# Fitting a nanobody to a Neptuniibacter antidote protein

Let's begin with a phenylalanine. It sits on a helix of our target, a predicted plasmid maintenance system antidote protein from Neptuniibacter, in a site that mixes greasy and acidic side chains. Every complex here is a model, and every binding outcome is computed rather than measured.

Here is the target: MKILNGPPSVGEMIEELYLKPSRLDHSDAAEICQIDETLIGKIISGEEKIGYELAFKLAKGFNTTHSFWLNIQEDFDRADKGGSV

And our starting nanobody: EVQLVESGGGLVQPGGSLRLSCAASGRIGNIYFMGWYRQAPGKGRELVAGITVSRGSTGYADSVKGRFTISRDNAKNTLYLQMNSLRPEDTAVYYCAFLLSRVRGGSEIYFLYWGQGTLVTVSS

Predicted complex (target, then binder):
């Protein structure tokens, strides 16, 4: 029920909106999105920011527009003042 | 505390239409994301359509694109799903989910809430 401190990252949105409701894990996310499992893990942890290519892969795998994911990334970066790497 | 109540489900013939509503009550706070999920027997919940409030970005499952439209009212506490050209494979319990935020102790905290579900049956 309780989820997040601050605006959610792309990774937190993947976990809370897709993986947890469907009872899937990170290897399932990698298969669904056709993203290397190490890379999907970095996206989920926040170590890897997404650009257009990854946003399109997430969109295809999770049945969204790519702008859905880019907007989440932008909202997160704005709250973090672009300083987090 | 926060309750989401879905309505508008029912029995409809293939090709028919239904309009689902999800009314939120309680201490809503700020809404970040709203979505419709569906769950067929023995399966997990699939996100069917979602919308981010701040930018109005929408997403749809490929299986419903062009047939379903997600929308919200101006008060931002009610979510709708217009379902057209319904098919038997759309049969499921439909749930709404809201991702809400509140400021507590100077920090913004986000919570995911689920409704109880409304059954949609598409059959002859």
């Amino acid at each position: 029920m309780k989820i997040l401190n601050g605006p959610p990252s792309v990774g937190e949105m993947i976990e809370e909106l897709y993986l947890k409701p469907s009872r899937l894990d990170h290897s399932d996310a990698a298969e669904i999105c056709q993203i290397d499992e190490t890379l999907i893990g970095k996206i989920i942890s926040g170590e890897e920011k997404i650009g257009y290519e990854l946003a399109f892969k997430l969109a295809k795998g999770f049945n969204t527009t790519h702008s859905f994911w880019l907007n989440i990334q932008e909202d997160f970066d704005r709250a973090d003042k672009g300083g987090s790497v | 505390e926060v309750q989401l109540v879905e309505s508008g489900g029912g029995l409809v013939q293939p090709g028919g239409s239904l309009r689902l509503s999800c009314a939120a009550s309680g201490r809503i706070g700020n809404i970040y994301f709203m979505g419709w999920y569906r769950q067929a027997p023995g399966k997990g919940r699939e996100l069917v359509a979602g919308i981010t409030v701040s930018r109005g970005s929408t997403g749809y499952a490929d299986s419903v694109k062009g047939r379903f439209t997600i929308s919200r009212d101006n008060a931002k506490n009610t979510l709708y799903l217009q379902m057209n050209s319904l098919r038997p494979e759309d049969t499921a319990v439909y749930y709404c989910a809201f991702l809400l935020s509140r400021v507590r102790g100077g920090s913004e905290i986000y919570f995911l809430y689920w409704g109880q579900g409304t059954l949609v049956t598409v059959s002859s």

Numbering runs sequentially along each chain, without an antibody scheme. In the binder's first loop, CDR1, Phe33 rests against target Met13, Leu17 and that phenylalanine, Phe68. In CDR2, Arg55 pairs with target Glu74 and Asp75. CDR3 follows the target's N-terminal stretch, and the framework meets the helix around target Pro21. Each round tests a few swaps against the best design so far, which I call the reference.

## 1. Positions 32 and 33

We swap tyrosine 32 to isoleucine and phenylalanine 33 to glutamine. Against the reference, predicted binding is judged far worse. Binder Tyr32 normally touches target Pro8 and Met13 and hydrogen-bonds to Asp75. Removing both CDR1 rings plausibly uncovers a greasy patch, but the variant has no reliable pose to inspect.

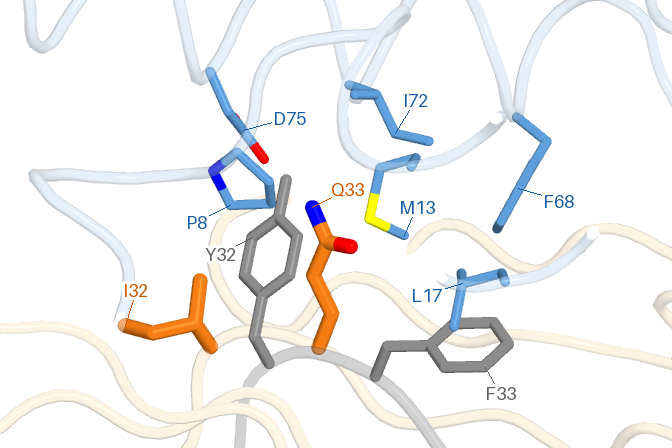
Tyrosine 32 to isoleucine and phenylalanine 33 to glutamine, old side chains gray and new orange, with target Met13, Leu17 and Phe68 in blue. Each close-up shows one of several predicted models, with close polar atoms joined by dashes; the discussion ignores those that don't recur across predictions.

## 2. Positions 55 and 57

Swapping arginine 55 to glutamine and serine 57 to threonine likely leaves modelled binding neither tighter nor looser, so the reference stays. Gln55 gives up the salt bridges but hydrogen-bonds to target Asn71, while Thr57 trades its predecessor's bond there for packing on target Thr65. Gains may offset losses.

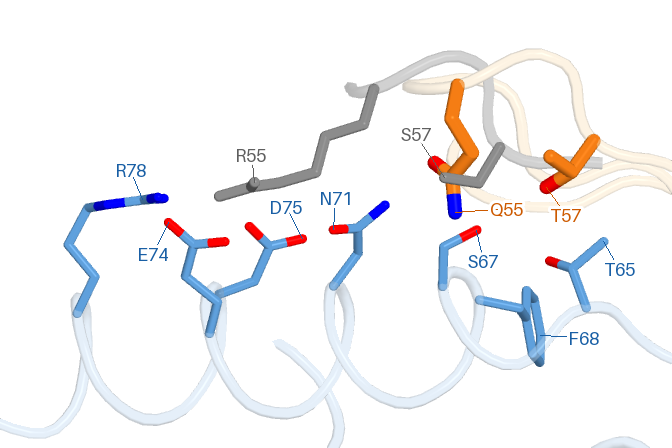
Arginine 55 to glutamine and serine 57 to threonine, near target Thr65, Asn71 and Glu74.

## 3. Positions 32, 52 and 113

Now tyrosine 32 to tryptophan, threonine 52 to serine and tyrosine 113 to valine. Honestly, the prediction looks like a step backward. The pose is uncertain. Tryptophan may be too bulky, or serine may miss the methyl group that Thr52 can offer target Phe68. Binder Tyr113 only grazes the target to begin with.

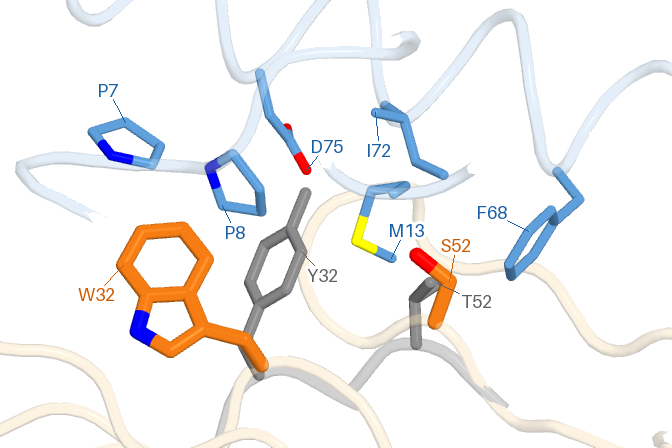
Tyrosine 32 to tryptophan and threonine 52 to serine, laid onto the earlier pose near target Pro8 and Phe68.

## 4. Positions 31, 109 and 111

We compute isoleucine 31 to threonine, isoleucine 109 to glutamate and phenylalanine 111 to serine against the reference, and the outcome is positive for binding. All three carry forward. In CDR3, Glu109 settles against target Leu4, while Ser111 gives up packing on target Lys2. Thr31 makes no lasting contact. CDR2 gains contacts with target Phe68 and Asn71, yet CDR3 loses some backbone bonds, so no single cause stands out.

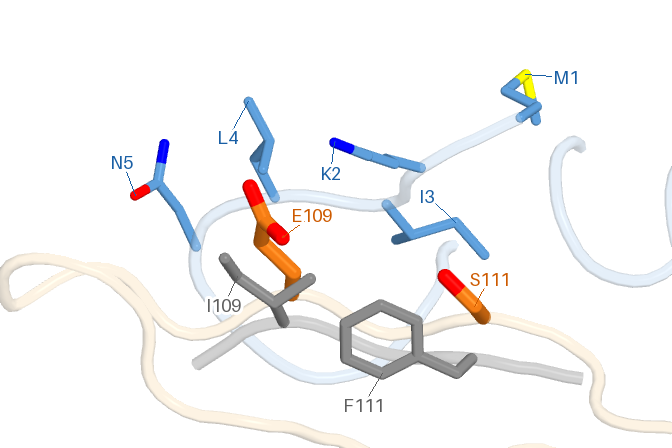
Isoleucine 109 to glutamate and phenylalanine 111 to serine, beside target Met1 through Asn5.

## 5. Positions 32, 55 and 57

If the binder takes on tyrosine 32 to glutamate, arginine 55 to glutamine and serine 57 to alanine, its predicted engagement is severely impaired. No dependable pose emerges. The swaps remove two partners of target Asp75 and introduce an acid nearby, which may repel it. Alanine also cannot keep serine's hydrogen bond to target Asn71.

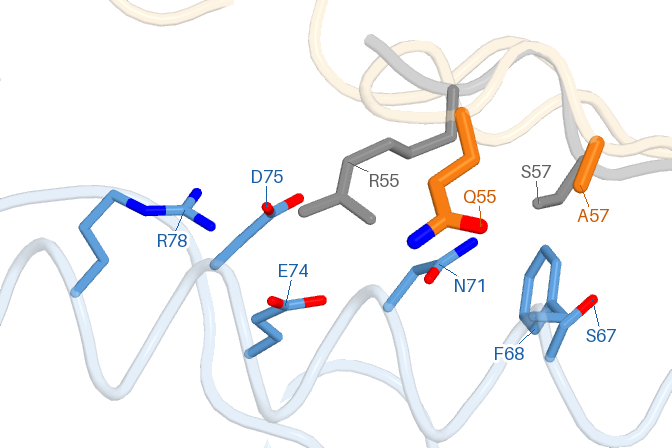
Arginine 55 to glutamine and serine 57 to alanine, laid onto the earlier pose near target Asn71 and Asp75.

## 6. Positions 32, 55 and 59

This variant combines tyrosine 32 to glycine, arginine 55 to tyrosine and glycine 59 to glutamate. Its computed binding is judged worse than the reference's. Gly32 hardly reaches target Pro8, and Tyr55 keeps packing but forms no salt bridges. Glu59 adds hydrogen bonds to target Thr65, apparently too little compensation as the pose shifts and binder Thr52 and Ser57 leave target Phe68.

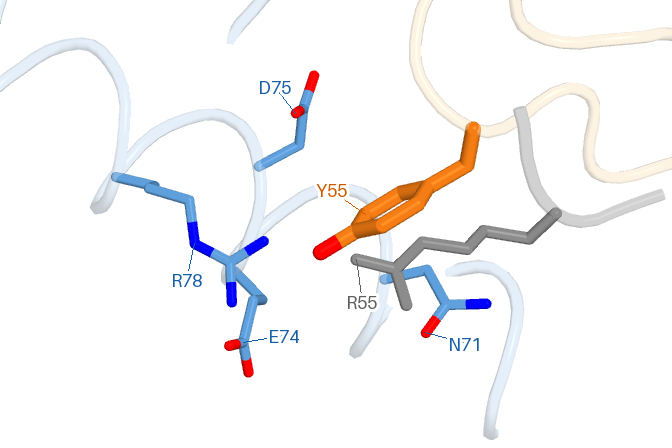
Arginine 55 to tyrosine, among target Asn71, Glu74, Asp75 and Arg78.

## 7. Positions 58 and 59

Threonine 58 to leucine with glycine 59 to glutamate is expected to make the binder neither tighter nor looser, and neither is kept. Position 58 still just brushes target Thr65. Glu59 hydrogen-bonds to that residue and lies against target Thr64 and Phe68. There seems to be room here, though losses elsewhere, including binder Ser54's bond to target Asp75, may cancel the benefit.

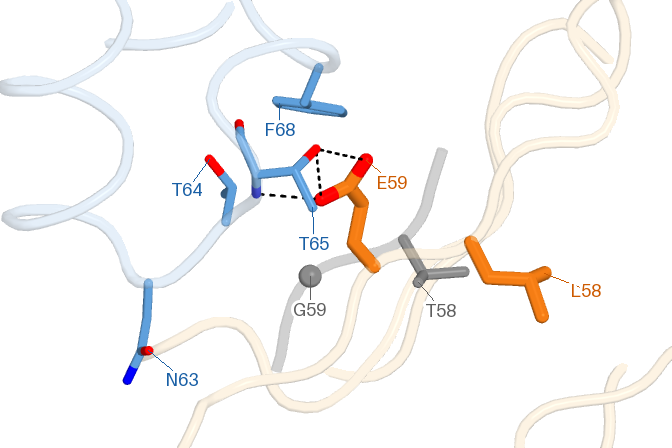
Threonine 58 to leucine and glycine 59 to glutamate, near target Thr64, Thr65 and Phe68.

## 8. Positions 32, 52 and 111

Next come tyrosine 32 to aspartate, threonine 52 to proline and serine 111 to asparagine. Frankly, the modelled mutant looks like a long step backward. It cannot be placed confidently. Aspartate seems a poor substitute for a ring lying on target Pro7, Pro8 and Met13, and proline could distort CDR2 beside target Phe68.

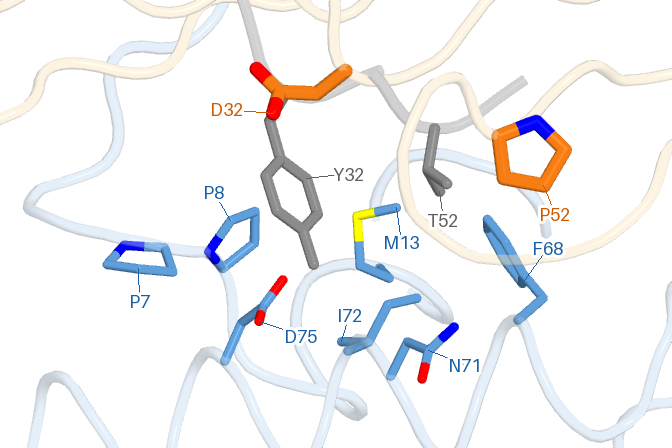
Tyrosine 32 to aspartate and threonine 52 to proline, with target Pro8, Met13 and Phe68.

## 9. Positions 32 and 33

Computed against the reference, tyrosine 32 to arginine with phenylalanine 33 to histidine is strongly negative for binding. Without a trustworthy pose, I can only infer that these more polar side chains suit target Pro8, Met13 and Leu17 badly.

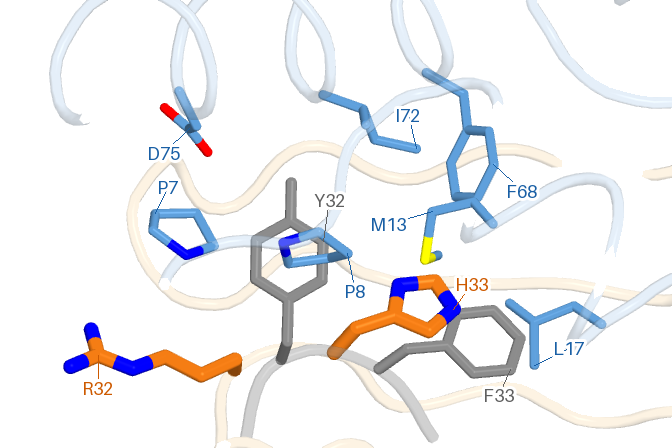
Tyrosine 32 to arginine and phenylalanine 33 to histidine, near target Pro8, Met13 and Leu17.

## 10. Positions 32, 57 and 110

With tyrosine 32 to leucine, serine 57 to arginine and tyrosine 110 to glutamate, engagement is expected to be greatly impaired. The placement is unresolved. In the reference, binder Tyr110 lies along target Ile3, Gly6 and Pro7, where glutamate may pack poorly. Arginine might also crowd target Phe68 and Asn71, but we cannot separate these effects.

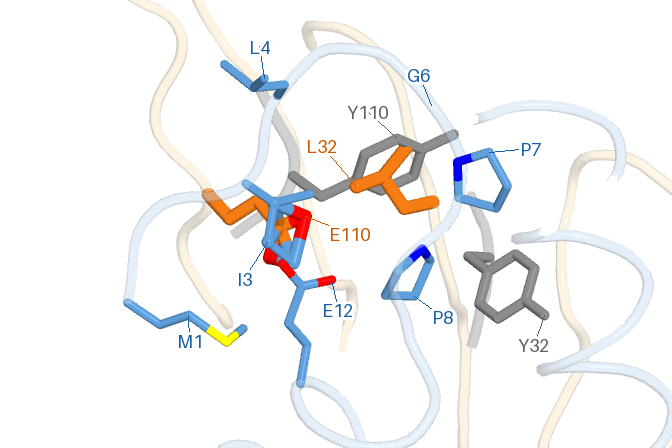
Tyrosine 110 to glutamate and tyrosine 32 to leucine, with target Ile3, Gly6, Pro7 and Pro8.

## 11. Positions 55, 99 and 104

We compare arginine 55 to lysine, leucine 99 to phenylalanine and arginine 104 to lysine with the reference. Predicted binding is judged equivalent, so the reference stands. Lys55 keeps the salt bridge to target Glu74 but loses Asp75. Phe99 reaches target Leu4 as well as Pro8, and Lys104 avoids the old like-charge encounter with target Lys2. These exchanges seem to balance.

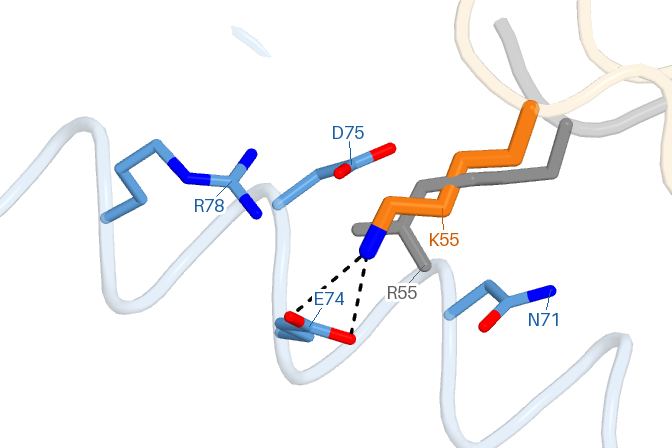
Arginine 55 to lysine, beside target Asn71, Glu74 and Asp75.

## 12. Positions 53, 103 and 111

Valine 53 to serine, valine 103 to threonine and serine 111 to arginine likely make a tighter binder, by prediction, and this becomes the reference. Positions 53 and 103 have no stable contact before or after, and Arg111 merely skims target Glu16. That charge match may help, as may a new hydrogen bond from binder Tyr110 to target Gly6's backbone, but the contacts explain little.

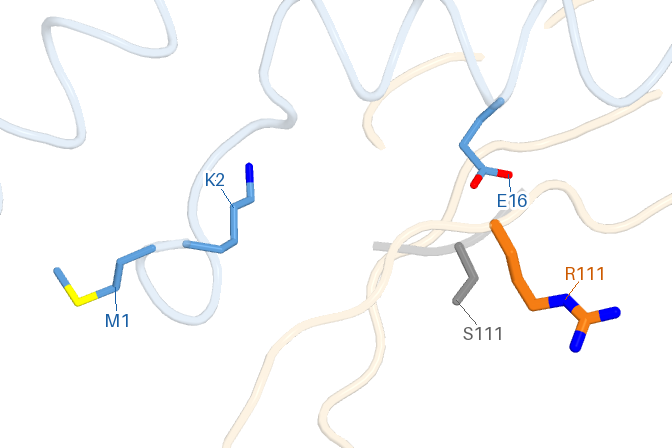
Serine 111 to arginine, with target Met1, Lys2 and Glu16.

## 13. Positions 33 and 59

Take phenylalanine 33 to leucine and glycine 59 to leucine. Honestly, this looks like a large predicted setback. Leu33 still reaches target Leu17 and Phe68 but loses Met13, suggesting that greasiness alone cannot replace the ring. Leu59 meets target Thr64 and could share the blame, as binder Ser57 also loses its bond to target Asn71.

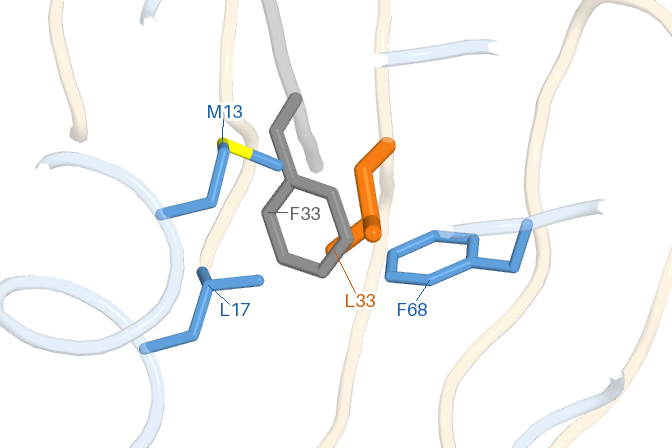
Phenylalanine 33 to leucine, against target Met13, Leu17 and Phe68.

## 14. Positions 32 and 59

We compute tyrosine 32 to proline and glycine 59 to asparagine, and the outcome is positive for binding. Both join the reference. By now binder Tyr32 packs only against target Pro7 and Pro8. Proline keeps the Pro8 contact and may stiffen CDR1. Asn59 adds packing on target Thr64 and Phe68, although binder Phe33 lets go of the latter. Either swap could be responsible, but the tyrosine is evidently replaceable.

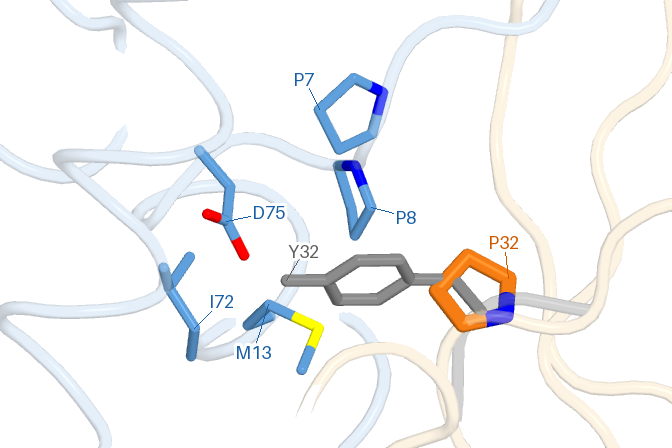
Tyrosine 32 to proline, near target Pro7, Pro8 and Met13.

## 15. Positions 30 and 112

If the binder takes on asparagine 30 to glutamate and leucine 112 to phenylalanine, modelled engagement is badly impaired. No convincing pose remains. Binder Asn30 scarcely touches target Asn5, whereas Leu112 nestles against target Glu16 and Leu17, so I suspect the larger ring fits that helix poorly.

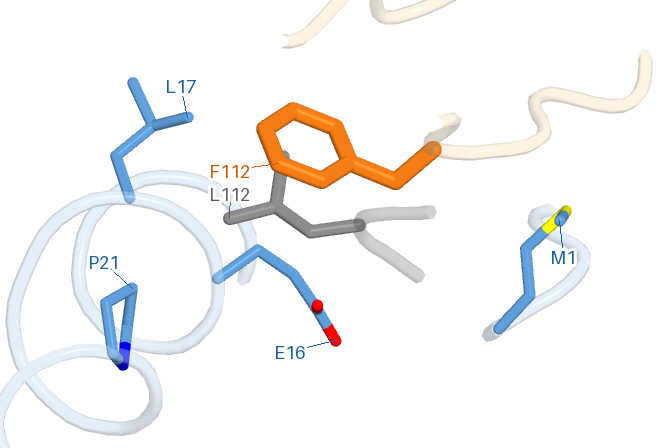
Leucine 112 to phenylalanine, beside target Glu16, Leu17 and Pro21.

## 16. Positions 32 and 111

Here we set proline 32 to aspartate and arginine 111 to glutamate against the reference. Computed binding is judged far worse. Asp32 still touches target Pro8, though without proline's rigidity. In this reference Arg111 forms a salt bridge with target Glu16, while Glu111 holds no steady contact. Reversing that charge is a plausible cost.

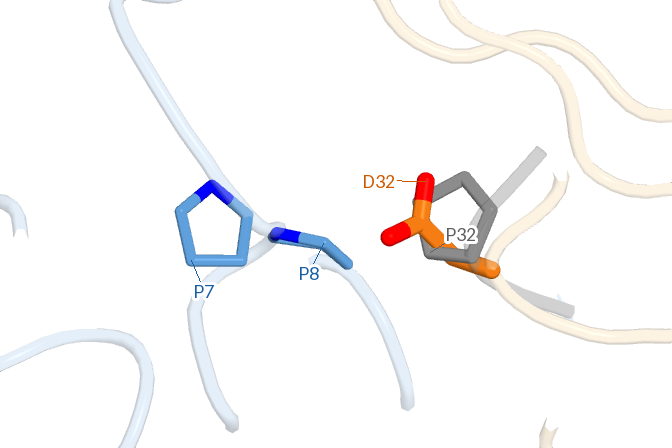
Proline 32 to aspartate, next to target Pro7 and Pro8.

## 17. Positions 55, 111 and 112

Arginine 55 to isoleucine, arginine 111 to tyrosine and leucine 112 to phenylalanine are predicted to make a much looser binder. The pose is again uncertain. The new side chains cannot form the salt bridges to target Glu16, Glu74 and Asp75, and the ring at binder position 112 may add crowding.

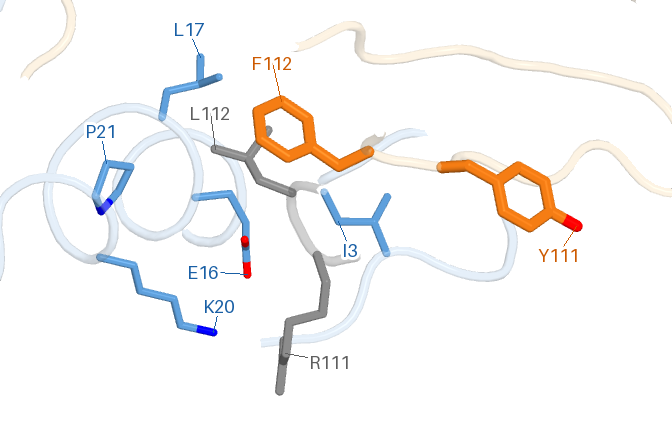
Arginine 111 to tyrosine and leucine 112 to phenylalanine, near target Glu16, Leu17 and Lys20.

## 18. Positions 32, 99 and 112

Now proline 32 to isoleucine, leucine 99 to methionine and leucine 112 to histidine. Candidly, the prediction looks like a big step backward. Ile32 retains contact with target Pro8, and His112 gains a hydrogen bond to target Glu16. But neither Met99 nor His112 covers target Leu17 as the leucines do, and that lost packing may outweigh the bond.

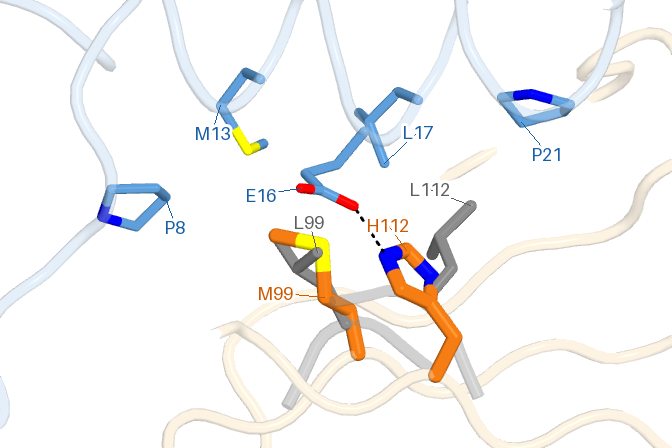
Leucine 99 to methionine and leucine 112 to histidine, around target Pro8, Glu16 and Leu17.

## 19. Positions 30, 32 and 106

Computed against the reference, asparagine 30 to glutamine, proline 32 to isoleucine and glycine 106 to arginine come out negative for binding. Gln30 and Arg106 find no lasting partner. Ile32 still meets target Pro8, while binder Tyr110 slips off target Pro7. Loop shape may matter, though the contacts don't settle it.

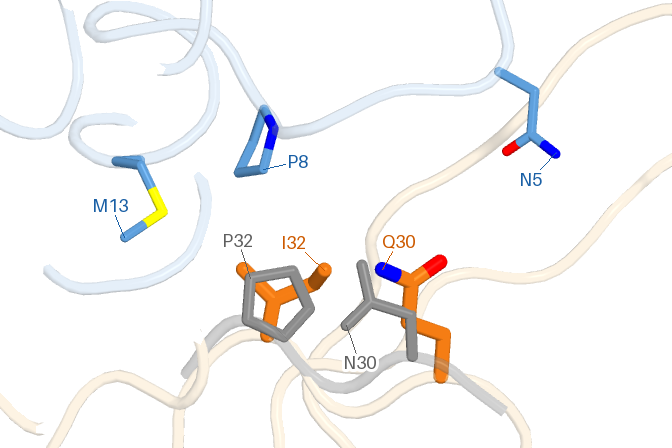
Asparagine 30 to glutamine and proline 32 to isoleucine, with target Asn5, Pro8 and Met13.

## What this target wants

The best design comes from round 14 and also carries the swaps of rounds 4 and 12. Its predicted binding is far better than the starting nanobody's.

Here is its sequence: EVQLVESGGGLVQPGGSLRLSCAASGRIGNTPFMGWYRQAPGKGRELVAGITSSRGSTNYADSVKGRFTISRDNAKNTLYLQMNSLRPEDTAVYYCAFLLSRTRGGSEEYRLYWGQGTLVTVSS

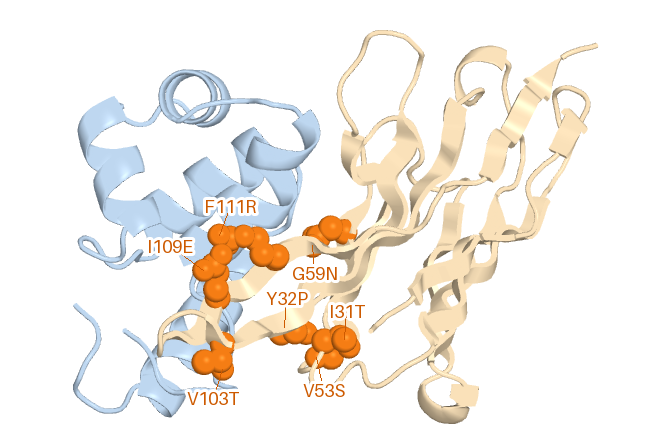
The final complex, target pale blue and binder pale orange, with side chains that differ from the start as orange spheres.

So what do the predictions favor? Swaps always come in groups here, so these lessons are inferences. First comes well-fitted hydrophobic cover for target Met13 and Leu17, from binder Phe33, Leu99 and Leu112. Binder Tyr110 lies over target Pro7 and Pro8. Framework Tyr37, Arg45, Leu47 and Trp114 hold the region around target Tyr18 and Pro21, though no round tests them.

Second, they favor positive charge facing the target's acids: binder Arg111 at target Glu16, and binder Arg55 at target Glu74 and Asp75. Position 55 has some latitude, since variants with lysine or glutamine can break even. They also favor compact Pro32 together with Asn59, which joins binder Thr52 on target Phe68.

They disfavor variants with a charge at binder position 32, a smaller or more polar residue at 33, an acid at 110 or 111, or a ring at 112. And they warn against giving up packing on target Leu17 for an extra hydrogen bond.